# Shaping a minibinder against a short-chain dehydrogenase

A phenylalanine at the end of a leucine-rich helix is the landmark of this site on the target, a short-chain dehydrogenase from Gammaproteobacteria. All structures and outcomes here are a structural model's predictions, plausible but never checked by measurement.

Target sequence: MTQPSHTAFITGASSGIGAIYAERLAARGYNLILAARREDRLQALADQLQARYAIQASILKADLSEEHGIAAVEQRLQQDPAIDLFINNAGTAKLAGFLASTPREHQAIHTLNTTALLRLSYAALAAFTPRRRGR

Starting binder, 85 residues: MSDDDFDDDDEEFKEQAEIFKEIFKSIVEELQDEGGEGFELVVVDGDEKPDDDGRPVILFILSVRPKDDDDEDDIRRVIVAIRRN

The two are predicted to dock like this:
Amino acid sequence: MTQPSHTAFITGASSGIGAIYAERLAARGYNLILAARREDRLQALADQLQARYAIQASILKADLSEEHGIAAVEQRLQQDPAIDLFINNAGTAKLAGFLASTPREHQAIHTLNTTALLRLSYAALAAFTPRRRGR
Amino acid sequence: MSDDDFDDDDEEFKEQAEIFKEIFKSIVEELQDEGGEGFELVVVDGDEKPDDDGRPVILFILSVRPKDDDDEDDIRRVIVAIRRN
């Protein structure tokens, strides 16, 4: 029996609910792309899930508060057609920053984090949406 | 019943979640207009579910299903998790 080729791409994967999704998807046979800022935590999780489940896990170091991090995730979504599930796990800093920052700093941080969430959700949906030929 | 430490934070969290819900609905509508026939985008409200440390999380699930295609392997999904700090 051939193994189904499903891949889940999870942001915020190194802790919290992102790590929970990663383990549950690995248990269902999903291959994983794990993205977060902390490469060492990602590698440890990837190694653990590959050792426990018969799946492949790769990591992508990406800081979604920065343009280059967002762009890296966008590029992976565009370039890897095996991805059929994208978990855009909104980080804790984007919602909490509103309460802890000066108004100017908060607006800049909130706009960047909100932009990353929306851009990546749009990019994933666009990558997943088939288009008709000749339109 | 006196307000506990989370009542105001819960209301702000739910308001923020409603804002994101409306934004995602707008994105879905835009993609449906541009995508033409052949796909179905479904936005469902996420259930609040505690994570391992009991904090509420709201999930939005957006599914792209090709029209006239019942194969689950062809469904693509975007899940957005919003977690209160």
């Amino acid at each position: 029996m051939t193994q189904p080729s499903h891949t889940a791409f999870i942001t915020g994967a190194s802790s919290g609910i992102g790590a929970i999704y990663a383990e549950r998807l690995a248990a269902r046979g999903y291959n994983l792309i794990l993205a977060a800022r902390r490469e060492d935590r990602l590698q440890a999780l990837a190694d653990q899930l590959q050792a426990r489940y018969a799946i492949q896990a790769s990591i992508l170091k990406a800081d979604l508060s920065e343009e280059h991090g967002i762009a890296a995730v966008e590029q992976r979504l565009q370039q890897d057609p095996a991805i059929d599930l994208f978990i855009n796990n909104a980080g804790t800093a984007k919602l909490a920053g509103f309460l802890a920052s000066t108004p100017r700093e908060h607006q800049a941080i909130h706009t960047l984090n909100t932009t990353a969430l929306l851009r990546l959700s749009y990019a994933a949906l666009a990558a997943f949406t088939p288009r008709r030929r000749g339109r | 019943m006196s307000d506990d430490d989370f009542d105001d934070d819960d209301e702000e969290f739910k308001e923020q979640a409603e804002i994101f819900k409306e934004i995602f609905k707008s994105i879905v509508e835009e993609l449906q207009d541009e995508g033409g026939e052949g796909f179905e985008l479904v936005v469902v409200d996420g259930d609040e579910k505690p994570d391992d440390d009991g904090r509420p999380v709201i999930l939005f699930i957006l599914s792209v299903r090709p029209k006239d295609d019942d194969d689950e392997d062809d469904i693509r999904r975007v899940i957005v998790a919003i977690r209160r700090n």

At the start, the binder's first helix lies along the target helix running from Thr114 to that landmark, Phe128. The binder's fourth strand pairs, backbone to backbone, with target residues Asp84 to Asn88. Each round mutates the running best, initially this starting binder.

## Round 1

Q: What do F20L and D73T do?

A: Predicted binding is weaker, so neither is kept. Binder Phe20 rests on target Thr114 and Leu117, while loop residue Asp73 hydrogen-bonds to target His6. Both replacements are shorter, but the model cannot place the variant reliably, and either could be responsible.

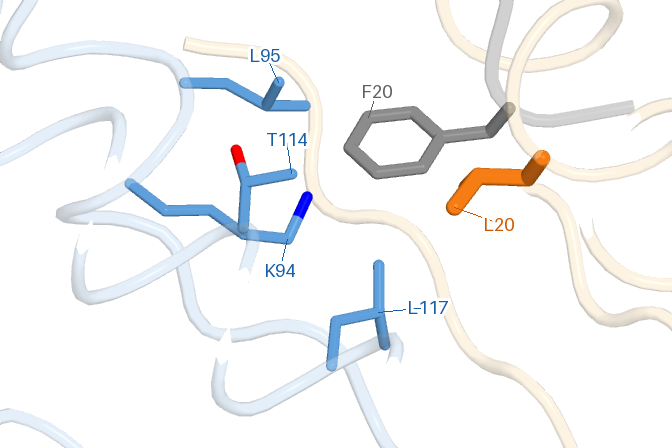
F20L overlaid on the earlier pose near target Thr114 and Leu117, with the old side chain gray, the new one orange and target residues blue. Here and below, any dashes link polar atoms that lie close in one sampled model; the text follows the consensus of the predictions, so the two can differ.

## Round 2

Q: How do E12R, I23Y, R76L and R83W fare?

A: The set underperforms in silico and is dropped. Binder Ile23 touches target Leu118, and Arg76 hydrogen-bonds to the backbone of target Ile83, which a leucine side chain cannot do. Binder Glu12 and Arg83 make little contact. With the new pose uncertain, the cause stays open.

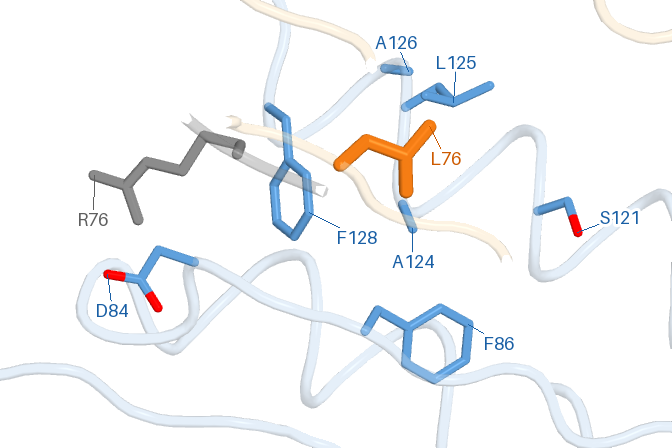
R76L overlaid on the earlier pose near target Asp84 and Phe128.

## Round 3

Q: What follows from V80G and N85W?

A: The result is a predicted loss, and the starting binder stays. Binder Val80 sits on target Leu117, and Asn85 on target Thr92. Glycine removes a side chain and may loosen the pairing strand, though no dependable pose is available to check this.

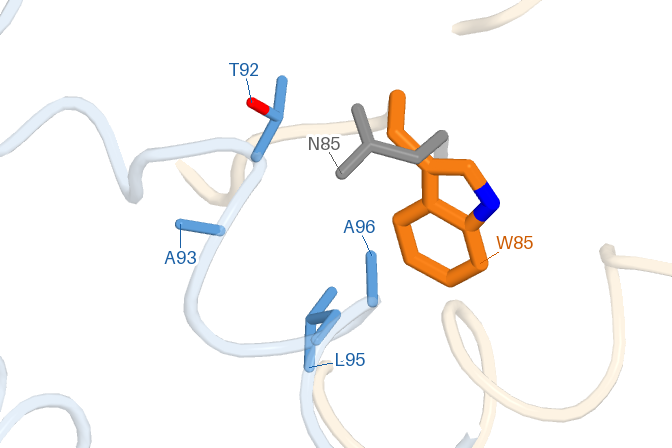
N85W overlaid on the earlier pose near target Thr92 and Ala93.

## Round 4

Q: What does A81F do alone?

A: Predicted binding is stronger, and this becomes the running best. Binder Ala81, on the fourth strand, offers only a backbone hydrogen bond to target Asn88. Phenylalanine keeps that bond and reaches target Ile17, Tyr21 and Ile87. The ring probably helps by covering a hydrophobic patch that alanine is too short to reach.

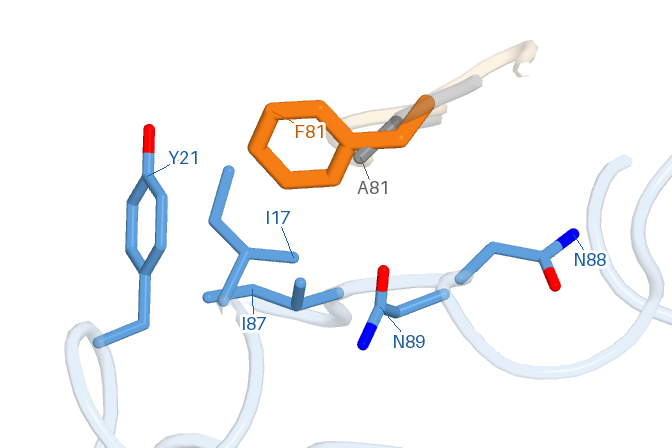
A81F with target Ile17, Tyr21, Ile87 and Asn88.

## Round 5

Q: What happens with G36K, D73H, R76M and R83L?

A: The variant scores far below the running best and is discarded. Binder Gly36 makes a backbone hydrogen bond with target Pro130, Asp73 bonds to target His6, and Arg76 to the backbone of target Pro81. Binder Arg83 only grazes the surface. Several polar links are at risk together, and no reliable pose emerges.

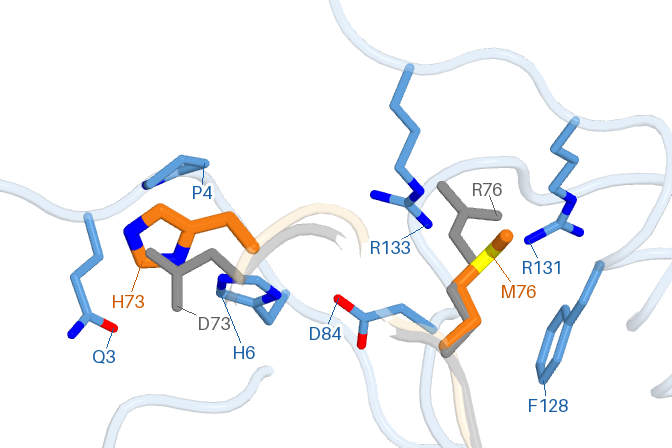
R76M and D73H with target His6, Asp84 and Phe128.

## Round 6

Q: How do F20L, L31F and V80I compare?

A: Predicted binding weakens, so all are set aside. Binder Phe20 covers target Leu95, Leu117 and Leu118, Leu31 meets target Tyr122, Leu125 and Ala126, and Val80 touches target Leu117. Every replacement stays hydrophobic, so shape may matter, but the pose is too uncertain to say where.

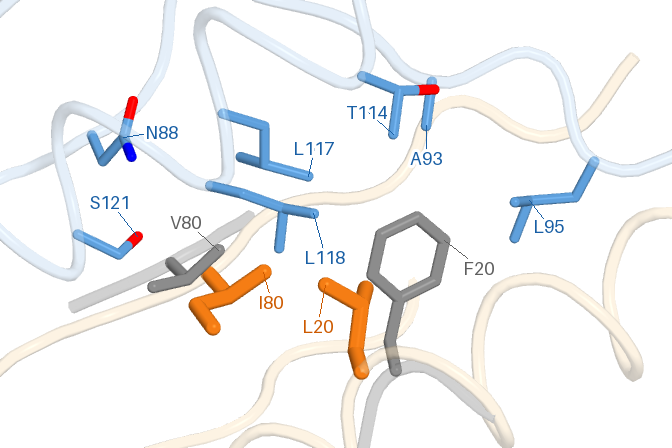
F20L and V80I overlaid on the earlier pose near target Leu95, Leu117 and Leu118.

## Round 7

Q: What comes of E12A, F13Y, Q32R and D33E?

A: A large predicted loss rules out the set. All four lie in the binder's first helix. Glu12 and Phe13 have no steady partner, Gln32 brushes target Arg132, and Asp33 bonds to that arginine through its backbone. These sparse contacts do not explain the result.

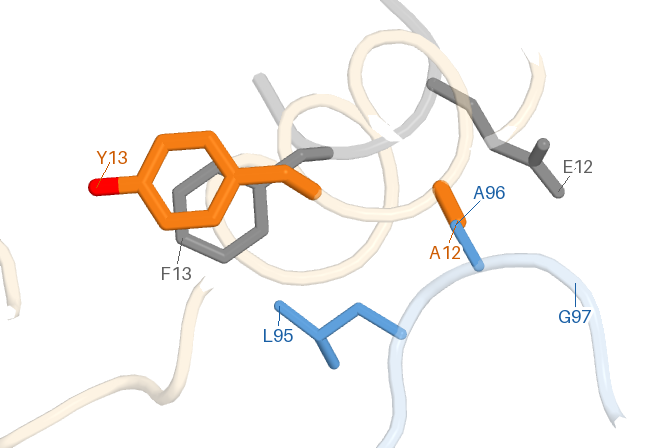
E12A and F13Y overlaid on the earlier pose near target Leu95, Ala96 and Gly97.

## Round 8

Q: What do E11A, L31F and R76A do?

A: They underperform badly in silico and are dropped. Binder Glu11 has no steady contact, and Leu31 lies against the target helix. Alanine at binder position 76 can neither make arginine's hydrogen bond nor span target Asp84 and Phe128. That is a plausible cause, unconfirmed without a trustworthy pose.

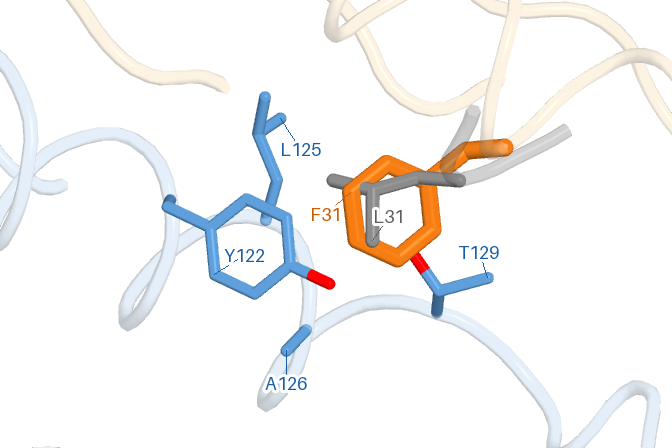
L31F with target Tyr122, Leu125, Ala126 and Thr129.

## Round 9

Q: What does Q16R do alone?

A: Predicted binding is much weaker, and the running best stands. Binder Gln16, in the first helix, leans on target Leu95. With the longer, charged arginine, the model finds no convincing placement in this sequence context. That contact alone does not explain so large a drop.

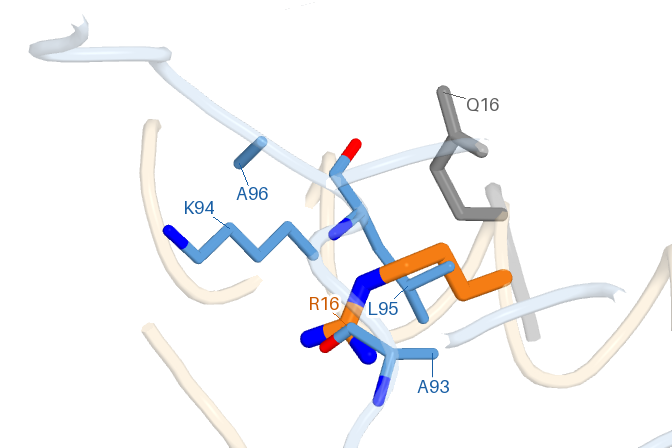
Q16R overlaid on the earlier pose near target Lys94 and Leu95.

## Round 10

Q: What follows from F6E, E34R, G35A and I82Y?

A: They bring a large predicted gain and are all carried forward. Binder Glu34 only skims target Arg132, whereas Arg34 hydrogen-bonds to the backbones of target Ala126 and Thr129 and pairs its own backbone with Arg132, despite the like charge of target Arg131 nearby. Binder Tyr82 trades isoleucine's contact with target Leu117 for packing and a hydrogen bond at target Ala93.

Binder Ala35 loses glycine's bond to target Arg132, and position 6 still has no steady contact. The new hydrogen bonds may anchor the binder at two distant points, but no mutation can be credited alone.

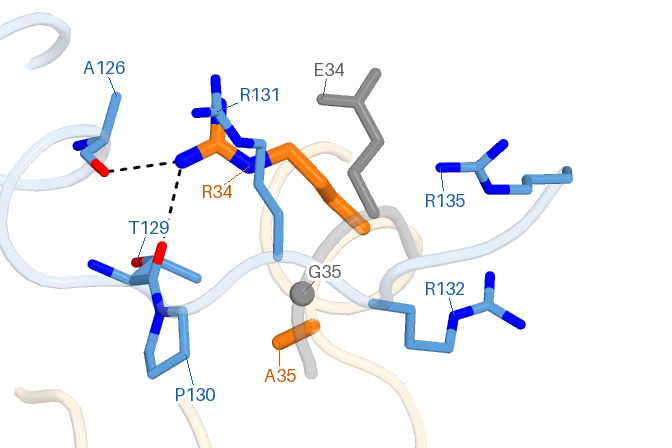
E34R and G35A with target Ala126, Thr129, Arg131 and Arg132.

## Round 11

Q: How do E12W, I27W and V64W fare?

A: Predicted binding is about the same, and the running best is unchanged. Binder Trp27 spreads from target Tyr122 onto Leu118, Ser121 and Leu125. On the binder's third strand, Trp64 keeps target Phe128, leaves Leu125 and reaches Thr129 and Pro130. Binder Trp12 loses glutamate's contact with target Leu99, and other contacts fade, perhaps cancelling any benefit.

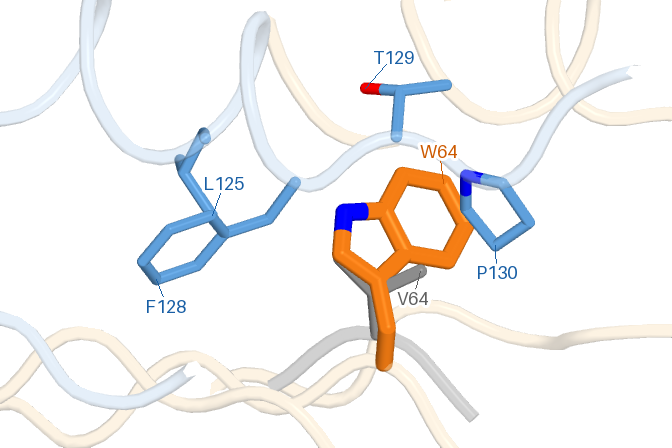
V64W with target Leu125, Phe128, Thr129 and Pro130.

## Round 12

Q: What happens with Q16E, R34F and A35M?

A: The variant scores below the running best and is dropped. Binder Glu16 loses glutamine's hydrogen bond to the backbone of target Leu95, and Phe34 gives up arginine's bonds at the end of the target helix. Binder Met35 settles on target Thr129, which apparently does not compensate.

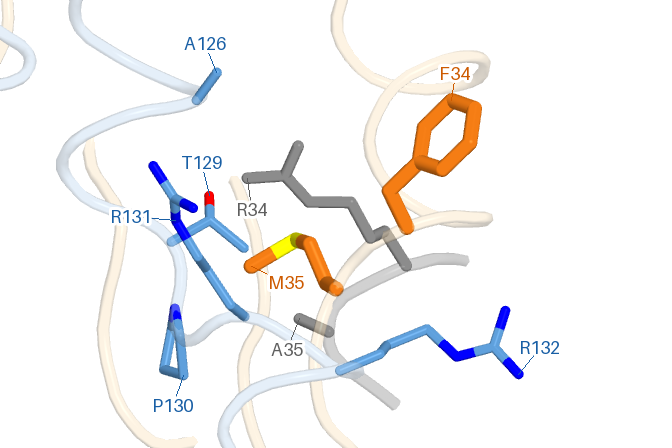
R34F and A35M with target Thr129, Pro130 and Arg132.

## Round 13

Q: What do L62E and V64T do?

A: Predicted binding is far weaker, so neither stays. Binder Leu62 and Val64, on the third strand, both touch target Leu125, and Val64 also meets target Phe128. Charged or polar groups probably suit this oily surface poorly, though the new pose is unresolved.

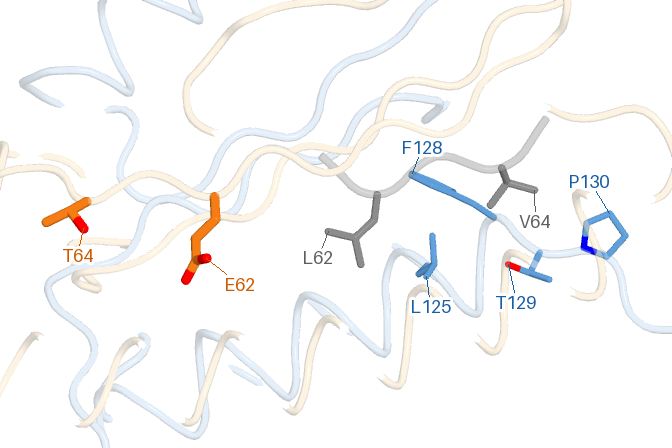
V64T and L62E overlaid on the earlier pose near target Leu125 and Phe128.

## Round 14

Q: What comes of Q16R with F24L?

A: The pair outperforms the running best in silico and replaces it. Binder Arg16 loses the hydrogen bond to target Leu95, and Leu24 only brushes target Leu118, where phenylalanine sits firmly. Binder Ile79 regains contact with target Ile87, but the contacts hardly explain the gain. Compared with round 9, the result suggests that the effect of Q16R depends on the surrounding sequence.

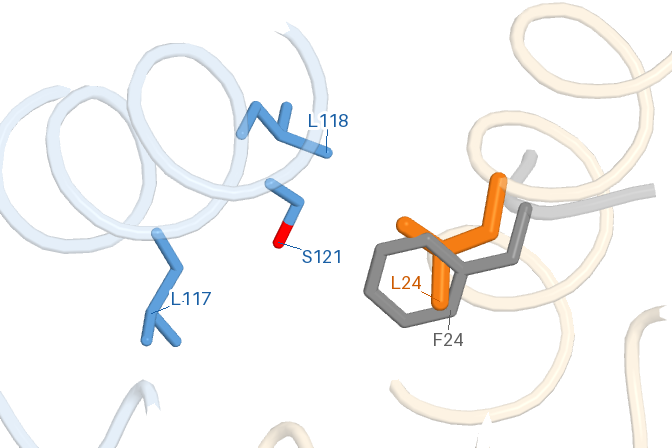
F24L with target Leu117, Leu118 and Ser121.

## Round 15

Q: How do D51Y, V64I and R84W compare?

A: They give a large predicted loss and are discarded. Binder Tyr51 keeps aspartate's contact with target Ile17, Ile64 keeps valine's with target Leu125 and Phe128, and Trp84 adds one with target His110. Nothing in these contacts accounts for the drop.

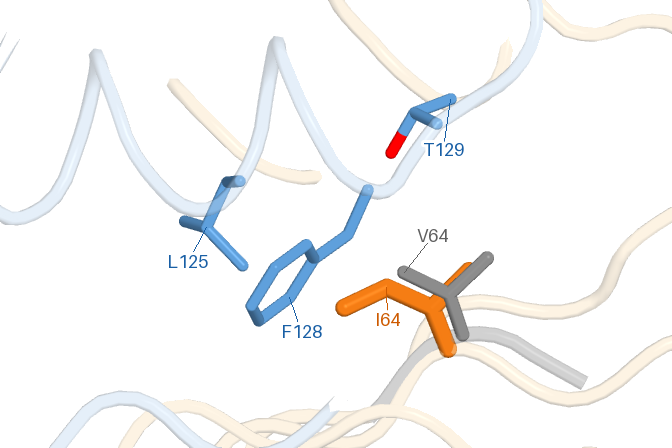
V64I with target Leu125, Phe128 and Thr129.

## Round 16

Q: What follows from F20L and R34E?

A: The variant scores level with the running best, which stays. Binder Leu20 keeps target Leu117 and exchanges Leu118 for Leu95. Binder Glu34 turns a like-charge encounter with target Arg131 into a salt bridge, but loses the backbone bond to Arg132. These changes may offset each other, and an exposed salt bridge often adds little.

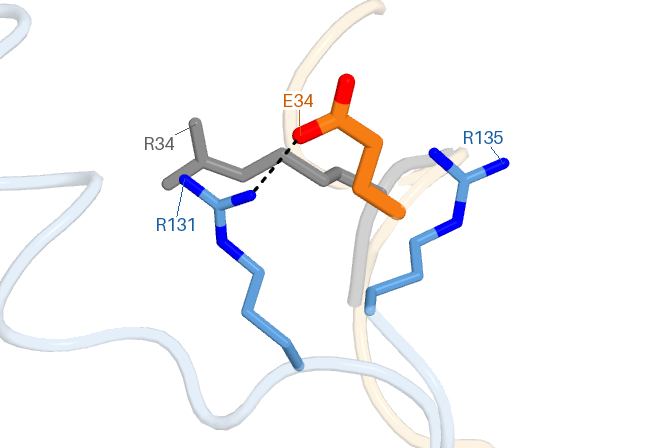
R34E near target Arg131 and Arg135, with the old binder overlaid on the new pose.

## Round 17

Q: What do I79W and V80L do?

A: They underperform in silico and are dropped. Binder Trp79 keeps isoleucine's contacts and adds target Tyr21, while Leu80 presses on target Leu117 and Ser121, which valine only grazes. Binder Arg34 loses its backbone bond to target Arg132. Extra bulk on the pairing strand may shift the binder unfavorably.

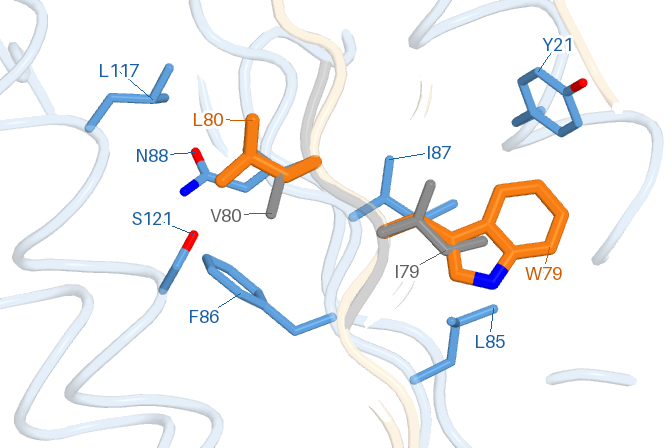
I79W and V80L with target Tyr21, Ile87, Leu117 and Ser121.

## Round 18

Q: What does R76S do alone?

A: Predicted binding is much weaker, so arginine stays. Binder Arg76 lies across target Asp84 and Phe128, and with serine no dependable pose remains. Arginine's length and positive charge probably suit this acidic and aromatic pair, which fits the losses in rounds 2, 5 and 8.

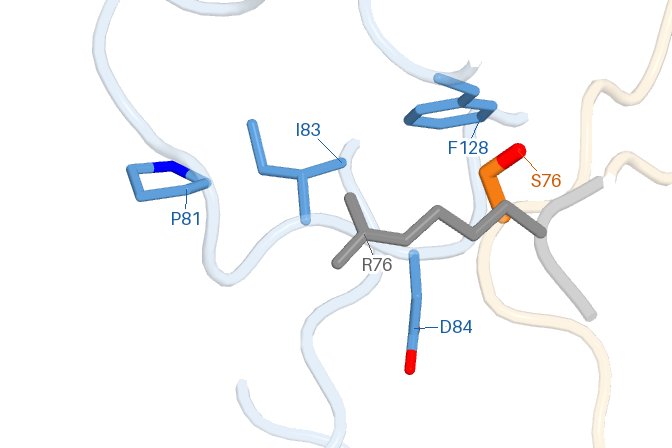
R76S overlaid on the earlier pose near target Asp84 and Phe128.

## Round 19

Q: What happens with L31F, R34K and N85Q?

A: The variant scores above the running best and takes its place. Binder Phe31 keeps leucine's contacts with target Tyr122, Leu125 and Ala126 and adds Thr129. Binder Gln85 hydrogen-bonds to the backbone of target His106 and rests on His110, which asparagine only skims. Binder Lys34 stays near target Arg131 but loses the bond to Arg132. Longer reach at positions 31 and 85 may help, though L31F also appears in two losing sets.

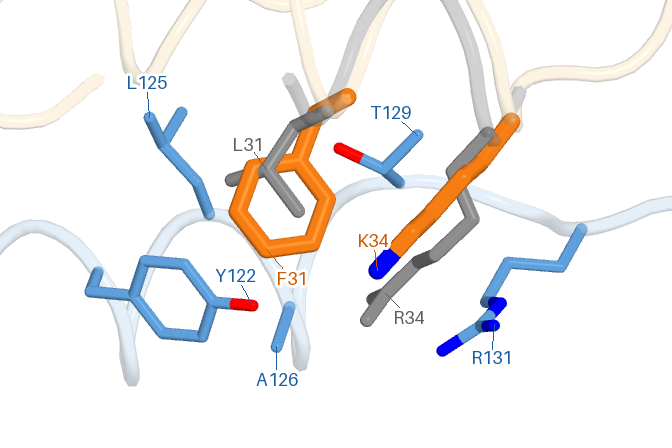
L31F and R34K with target Tyr122, Leu125, Thr129 and Arg131.

## The overall best

The round 19 design scores far above the start, and its interface is predicted with confidence. It carries F6E, Q16R, F24L, L31F, E34K, G35A, A81F, I82Y and N85Q.

Final binder: MSDDDEDDDDEEFKERAEIFKEILKSIVEEFQDKAGEGFELVVVDGDEKPDDDGRPVILFILSVRPKDDDDEDDIRRVIVFYRRQ

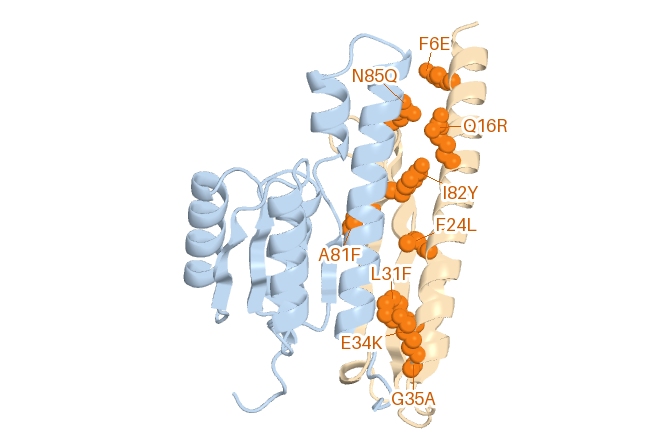
The whole final complex, with the target pale blue, the binder pale orange and side chains that differ from the start as orange spheres.

## What this target wants

The predictions favor a binder strand paired with target Asp84, Phe86 and Asn88. Two side chains on it have support from single mutations: Phe81, covering target Ile17, Tyr21 and Ile87, and Arg76, spanning target Asp84 and Phe128. Between them, the modest bulk of binder Ile79 and Val80 appears sufficient.

Along the target helix from Thr114 to Phe128, the model favors hydrophobic residues at binder positions 20, 23, 24, 27, 31, 62 and 64. At the edges, polar binder residues supply hydrogen bonds: Glu30 to target Tyr122, Asp73 to His6, Arg83 to Asn89 and Gln85 to His106. Binder position 34 appears to tolerate either charge.

The predictions argue against replacing binder Arg76 and, less firmly because those mutations come in groups, against polar residues at positions 62 and 64 or enlarging 79 and 80 together. Added contacts alone do not guarantee stronger predicted binding.